# Shaping a minibinder against L-rhamnose mutarotase

A tyrosine stands out on one helix of L-rhamnose mutarotase from Shouchella clausii, offering both an aromatic ring and a hydroxyl group. With nearby alanines and a proline, it forms a largely nonpolar patch bordered by charged side chains. An 89-residue minibinder faces this site with its first two helices.

Target sequence: MIRKATVMKVYKDKYDDYKQRHDKLWPEMAEMLKAHGVHHYSIFLLEETGQLFAYLLVEDEDSFSEVAKTEICQKWWAYMAPLMETNDDLSPVSHDLKEVFYLA

Starting binder sequence: SHQAAMEALEEKQKDEFWEFTKALAAKGKAEAGFTDKEANRAARLFWTLFEEYIEAVANDSVEVATAKFKDLKVKVKKEMEQLMKEKLQ

In silico complex, binder last:
């Protein structure tokens, strides 16, 4: 599986709400991610900056690239948009992180 | 339980609100010439109002929350009408 890491940003006054919404992640959203080969999805908050560090395993890049096209993903993005920095299409502003070390 | 009833209500309302805001976005594009950017900015405003609604009804009965959801949709529709009016000026 492919290791992926990204950084996003949540607004300072929205930390608890961000966590609560993910604690109650919509079942259809969870099912969609699993169906597209997503595993071990963790999100870590740096409270000093509002940075959200996501780490996940993906089975396949092409399948993963289709996540953004699903209606459930677009609905989730619209739902989450008030809490965080987003692009014009409401997707989270996200930066891919370069892997510089791995120990199995 | 009351918590289970409110969770079921919110689940239904999220789906309904998604369809409602999509229809408003289509109207803005068709009638006021909204770009995709303008439609998405409006949608962000509407989902912010939905968030405020969810917080406001956290301790309300299902009946009161349902009534306030109708008020939210009226407010969102008025906001969209104002945005369209400003675009057409």
């Amino acid at each position: 599986m492919i290791r992926k890491a990204t950084v996003m940003k949540v607004y300072k006054d929205k930390y608890d709400d961000y966590k609560q919404r993910h604690d109650k992640l919509w079942p259809e959203m969870a099912e969609m991610l699993k169906a597209h080969g997503v595993h071990h999805y963790s999100i870590f908050l740096l409270e000093e900056t509002g940075q959200l560090f996501a780490y996940l395993l993906v089975e396949d890049e092409d399948s993963f690239s289709e996540v953004a096209k699903t209606e459930i993903c677009q609905k989730w993005w619209a739902y989450m948009a008030p809490l965080m920095e987003t692009n014009d299409d409401l997707s989270p502003v996200s930066h891919d992180l370069k892997e510089v070390f791995y120990l199995a | 339980s009351h918590q289970a009833a409110m969770e079921a209500l919110e689940e239904k309302q999220k789906d309904e609100f998604w369809e409602f805001t999509k229809a408003l976005a289509a109207k803005g594009k068709a009638e006021a010439g909204f770009t995709d950017k303008e439609a998405n900015r409006a949608a962000r405003l509407f989902w912010t109002l939905f968030e405020e609604y969810i917080e406001a009804v956290a301790n309300d009965s299902v009946e009161v929350a349902t009534a306030k959801f109708k008020d939210l949709k009226v407010k969102v529709k008025k906001e969209m009408e104002q945005l369209m009016k400003e675009k057409l000026q």

All structures and binding outcomes here are computational predictions, with no laboratory measurement behind them. Each variant is compared with the reference, the best design so far, which is initially the starting binder.

## 1. Positions 18, 48 and 55

Swapping tryptophan 18 to threonine on helix 1, with threonine 48 to glutamine and glutamate 55 to asparagine on helix 2, is computed to be strongly unfavorable. In the reference, Trp18 hydrogen-bonds to target Glu71 and lies against that residue, Gln74, Lys75 and Ala78. Thr48 grazes target Pro82, and Glu55 sits near target Asp17.

The variant has no reliable placement on the target. Losing the broad indole ring is a plausible cause, though the other swaps may contribute.

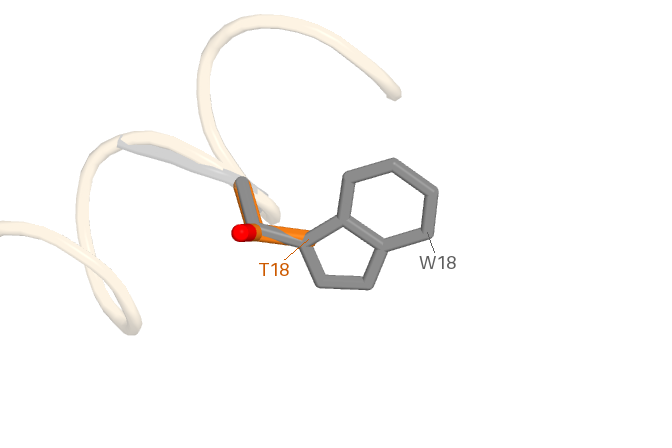
Tryptophan 18 to threonine, with the old binder overlaid on the new pose, the old side chain gray and the new orange; target residues, blue in close-ups, are too distant to appear. Dashes in these pictures mark polar contacts in a single prediction; only those that persist from model to model count as bonds in the text.

## 2. Positions 44 and 48

On helix 2, arginine 44 to phenylalanine and threonine 48 to valine are together computed to be highly unfavorable. Arg44 normally hydrogen-bonds to target Tyr11 and Thr86 and to the backbone of Ala81 and Met84. Phenylalanine cannot donate these bonds, which probably matters more than altering the faint touch of Thr48 on target Pro82. No dependable bound arrangement emerges.

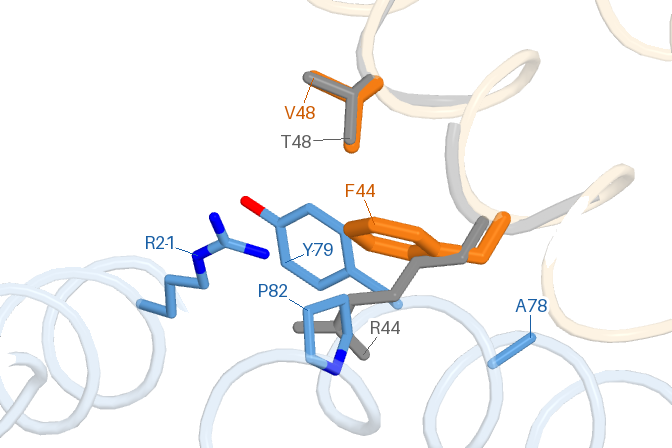
Arginine 44 to phenylalanine and threonine 48 to valine, with the old binder overlaid on the new pose, near target Arg21, Ala78, Tyr79 and Pro82.

## 3. Positions 37 and 41

Changing lysine 37 to tyrosine and arginine 41 to tryptophan, both on helix 2, is computed to be very unfavorable. Lys37 forms a salt bridge with target Asp88 in the reference, while Arg41 has no lasting partner on the target. Removing positive charge near this acidic loop may explain why the variant's placement becomes uncertain.

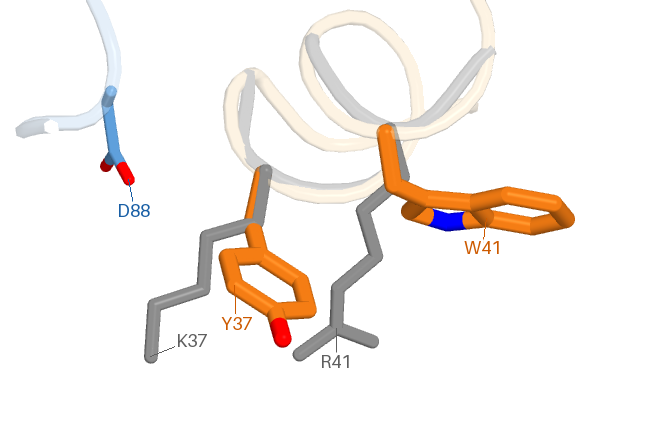
Lysine 37 to tyrosine and arginine 41 to tryptophan near target Asp88, with the old binder overlaid on the new pose.

## 4. Positions 48, 51 and 53

Threonine 48 to aspartate, glutamate 51 to serine and tyrosine 53 to phenylalanine, all on helix 2, are computed to be strongly favorable. This variant becomes the reference.

Glu51 forms salt bridges with target Lys14 and Arg21, but also brings its charge close to Asp17. The small, neutral Ser51 hydrogen-bonds to target Arg21 and rests against Pro82, so relief of repulsion may outweigh the lost bridges. Position 48 still only brushes target Pro82, and position 53 makes no sustained contact. Elsewhere, binder Glu10 gains a hydrogen bond to target Tyr79, while Arg44 loses its bond to target Met84. No single swap can take the credit.

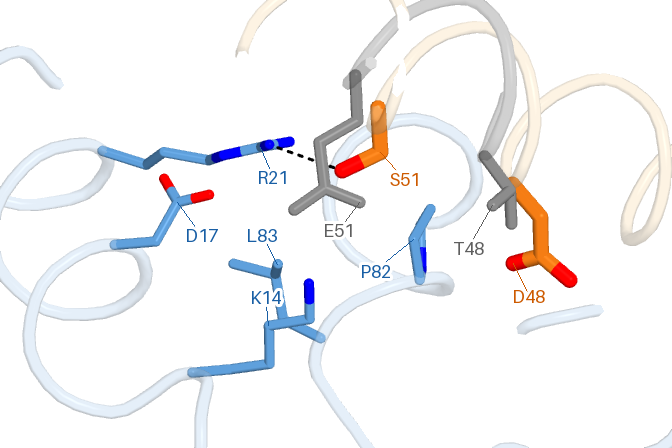
Glutamate 51 to serine and threonine 48 to aspartate, with target Lys14, Asp17, Arg21, Pro82 and Leu83.

## 5. Positions 7, 18 and 51

This variant combines glutamate 7 to aspartate and tryptophan 18 to tyrosine on helix 1 with serine 51 to valine, and is computed to be sharply unfavorable. In the reference, Glu7 pairs with target Lys24. Aspartate keeps that charge, but tyrosine offers less surface than Trp18, and valine lacks the hydroxyl that bonds to target Arg21. With no trustworthy model of the complex, these losses remain only likely explanations.

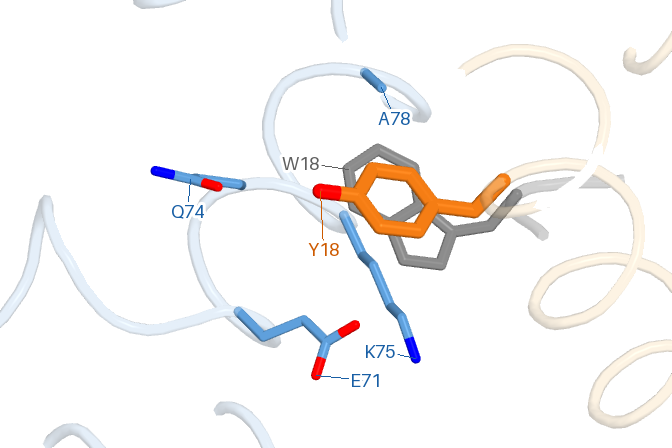
Tryptophan 18 to tyrosine, with target Glu71, Gln74, Lys75 and Ala78.

## 6. Position 11

A lone swap on helix 1, glutamate 11 to arginine, is computed to be favorable by a wide margin and is carried forward. Glu11 only skims target Trp26, whereas Arg11 hydrogen-bonds to the backbone of target Lys24. Binder Glu7 also settles against Lys24, and binder Lys14 against target Lys75.

Here the gain belongs to one swap. Arginine probably suits the position because it is long and can donate a hydrogen bond to a backbone carbonyl, which glutamate cannot.

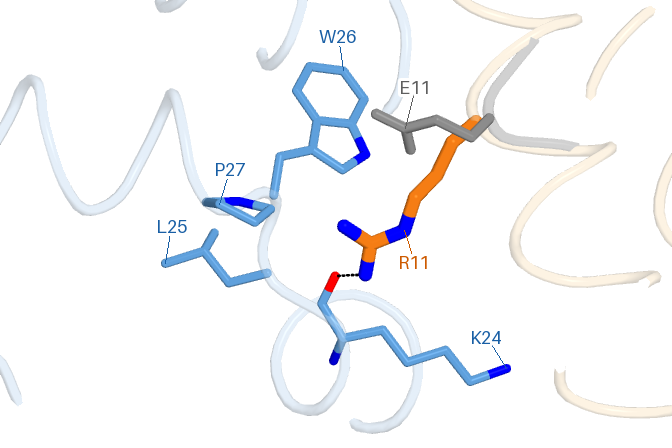
Glutamate 11 to arginine, with target Lys24, Leu25, Trp26 and Pro27.

## 7. Positions 10, 11 and 47

Glutamate 10 to isoleucine and arginine 11 to methionine on helix 1, plus tryptophan 47 to glutamate on helix 2, are computed to be strongly unfavorable. Ile10 loses the hydrogen bond to target Tyr79, and Met11 trades the bond to target Lys24 for glancing contact with Trp26 and Pro27. Trp47 covers target Ala78 and Tyr79, whereas Glu47 lies against Ala78 and Pro82, probably a poor setting for a charge. Binder Trp18 and Lys37 also lose some packing.

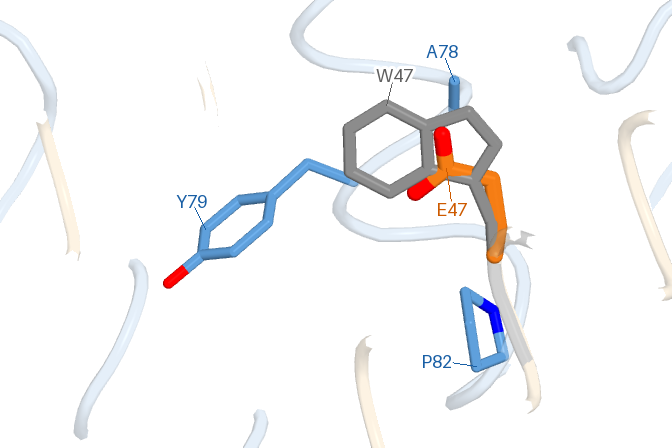
Tryptophan 47 to glutamate, with target Ala78, Tyr79 and Pro82.

## 8. Positions 7 and 48

Pairing glutamate 7 to aspartate with aspartate 48 to threonine is computed to be favorable, and both swaps enter the reference. Asp7 preserves the packing and salt bridge with target Lys24. The restored Thr48 sits against target Pro82, which aspartate hardly reaches.

Binder Trp47 also gains contact with Pro82, and Asn40 and Arg44 bond to the target backbone at Asp88 and Met84, respectively, although Glu55 loses a salt bridge to target Lys14. Threonine's methyl group may suit the proline ring, but its effect is not isolated.

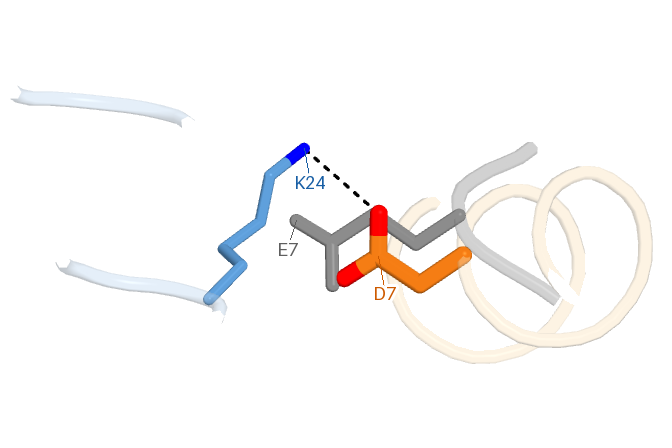
Glutamate 7 to aspartate, with target Lys24.

## 9. Positions 7, 11 and 44

Together, aspartate 7 to glutamate, arginine 11 to phenylalanine and arginine 44 to tyrosine are computed to be heavily unfavorable. Glu7 retains the salt bridge to target Lys24. Phe11 leans on target Trp26 and Pro27, and Tyr44 on target Ala81, Pro82 and Leu90, but the hydrogen bonds of both arginines disappear. Aromatic packing seems a poor substitute for these directional bonds.

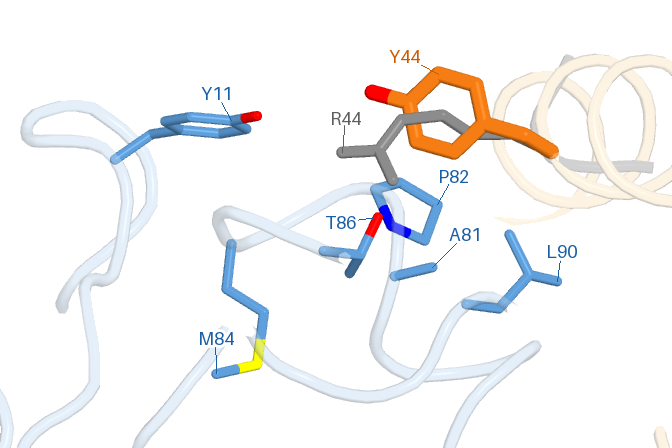
Arginine 44 to tyrosine, with target Tyr11, Ala81, Pro82, Met84, Thr86 and Leu90.

## 10. Positions 18, 44 and 51

Swapping tryptophan 18 to aspartate, arginine 44 to valine and serine 51 to aspartate is computed to be severely unfavorable. The variant gives up the indole lying along the target helix and the guanidinium that reaches target Tyr11 and Thr86. It also replaces the serine bonded to target Arg21 with an acid that Asp17 could repel. No convincing complex is predicted, and the causes cannot be separated.

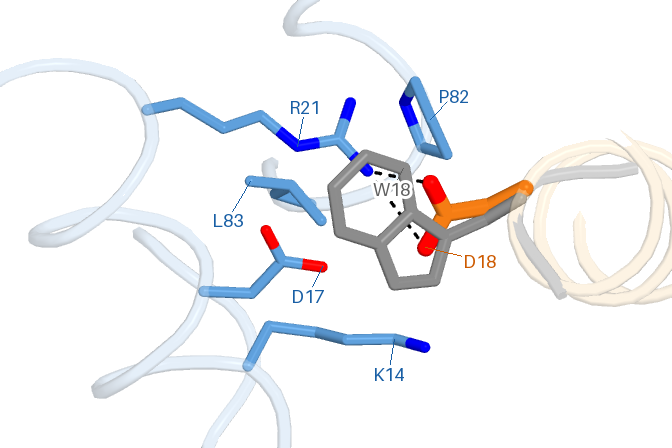
Tryptophan 18 to aspartate, with the old binder overlaid on the new pose and target Lys14, Asp17, Arg21, Pro82 and Leu83 drawn.

## 11. Positions 10 and 15

On helix 1, glutamate 10 to tryptophan with aspartate 15 to glutamate is computed to be very unfavorable. Glu15 keeps the salt bridge to target Lys75 and adds packing there. Trp10, however, loses the hydrogen bond to target Tyr79 and finds no stable replacement. Binder Lys14, Thr48 and Phe50 also lose their packing against target Lys75, Pro82 and Tyr79, respectively. Position 10 looks the likelier cause, although it is not changed alone.

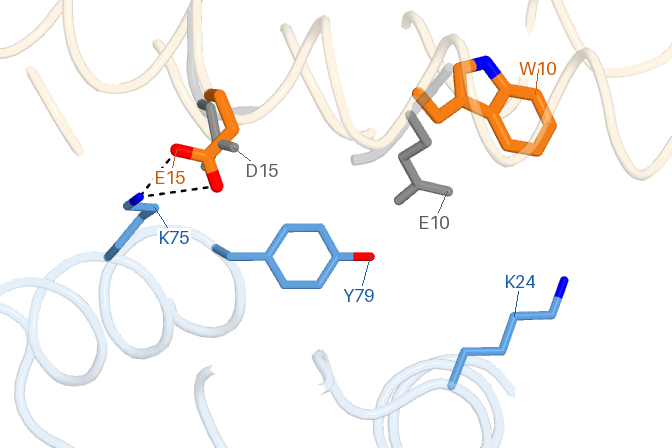
Aspartate 15 to glutamate and glutamate 10 to tryptophan, with target Lys24, Lys75 and Tyr79.

## 12. Positions 53, 54 and 55

Phenylalanine 53 to tyrosine, isoleucine 54 to leucine and glutamate 55 to histidine, neighbors on helix 2, are computed to be slightly favorable. All three are kept.

Where Glu55 puts a like charge beside target Asp17, His55 touches that residue and hydrogen-bonds to it. Leu54 adds marginal contact with target Arg21 and Tyr79, and position 53 remains unengaged. Exchanging repulsion for a hydrogen bond could account for the small gain.

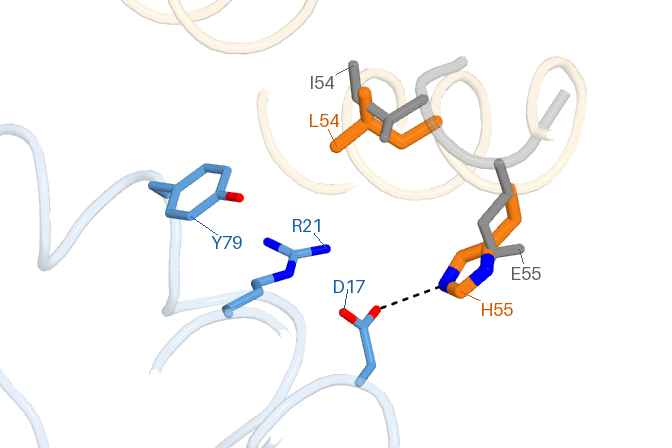
Glutamate 55 to histidine and isoleucine 54 to leucine, with target Asp17, Arg21 and Tyr79.

## 13. Position 18

By itself, tryptophan 18 to histidine is computed to be strongly unfavorable. Histidine is aromatic and can donate a hydrogen bond, yet the binder no longer has a well-defined position. The smaller ring probably cannot reach target Glu71 while also covering Gln74, Lys75 and Ala78. This single swap shows directly how much the prediction depends on Trp18.

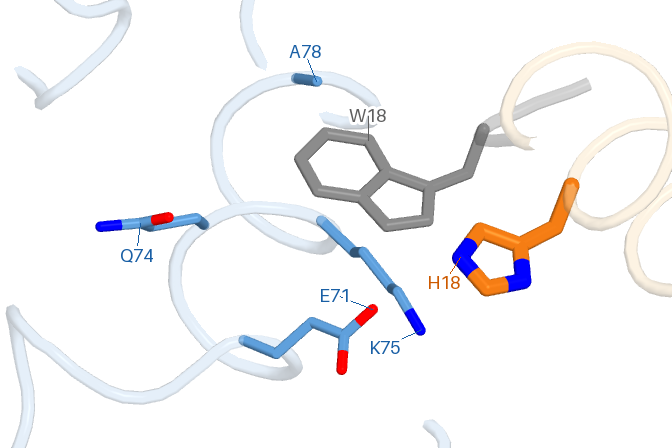
Tryptophan 18 to histidine, with target Glu71, Gln74, Lys75 and Ala78.

## 14. Positions 18, 47 and 48

The combination of tryptophan 18 to phenylalanine, tryptophan 47 to phenylalanine and threonine 48 to aspartate is computed to be unfavorable by a large margin. Phe18 still meets target Gln74, Lys75 and Ala78 but loses Glu71. Phe47 keeps target Ala78 and Tyr79 but loses Pro82, which Asp48 scarcely touches. Binder Arg11 and Arg44 also lose their backbone bonds to target Lys24 and Met84. Smaller rings appear to preserve only part of what the tryptophans provide.

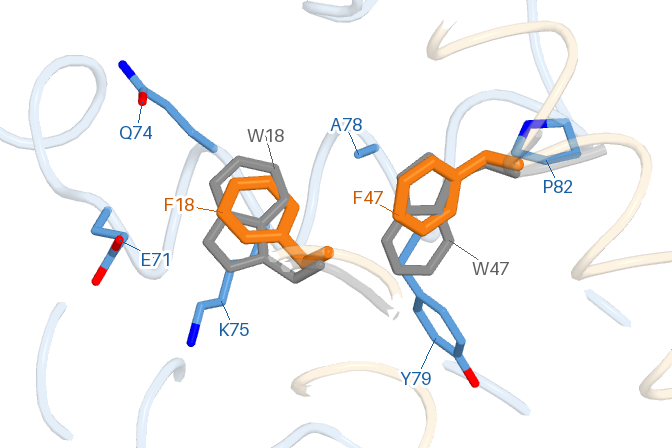
Tryptophans 18 and 47 to phenylalanine, with target Glu71, Gln74, Lys75, Ala78, Tyr79 and Pro82.

## What the target wants

Variant 12 is the best overall. It is computed to be far more favorable than the start, with a confidently predicted interface, and differs from it by Asp7, Arg11, Ser51, Leu54 and His55.

Final binder sequence: SHQAAMDALERKQKDEFWEFTKALAAKGKAEAGFTDKEANRAARLFWTLFSEYLHAVANDSVEVATAKFKDLKVKVKKEMEQLMKEKLQ

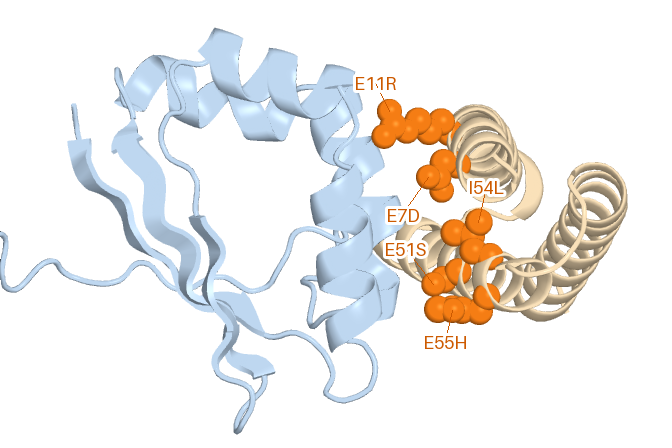
The final complex, with the target pale blue, the binder pale orange and side chains that differ from the start as orange spheres.

The predictions most clearly favor tryptophan at binder position 18, spanning target Glu71 to Ala78, and arginine at 11, reaching the backbone of target Lys24. Combined swaps also suggest keeping Arg44 for its hydrogen bonds, Trp47 and Thr48 over the nonpolar patch around target Pro82, and Glu10 opposite target Tyr79.

Around this center, the predictions favor complementary charges: acids at binder positions 7 and 15 for target Lys24 and Lys75, and lysine at 37 for target Asp88. Near target Asp17 and Arg21, they lean toward hydrogen-bonding residues such as Ser51 and His55. The changes to avoid, by these predictions, are shrinking the tryptophans, placing acids beside target Asp17, and replacing hydrogen-bonding side chains with ones that offer only nonpolar bulk.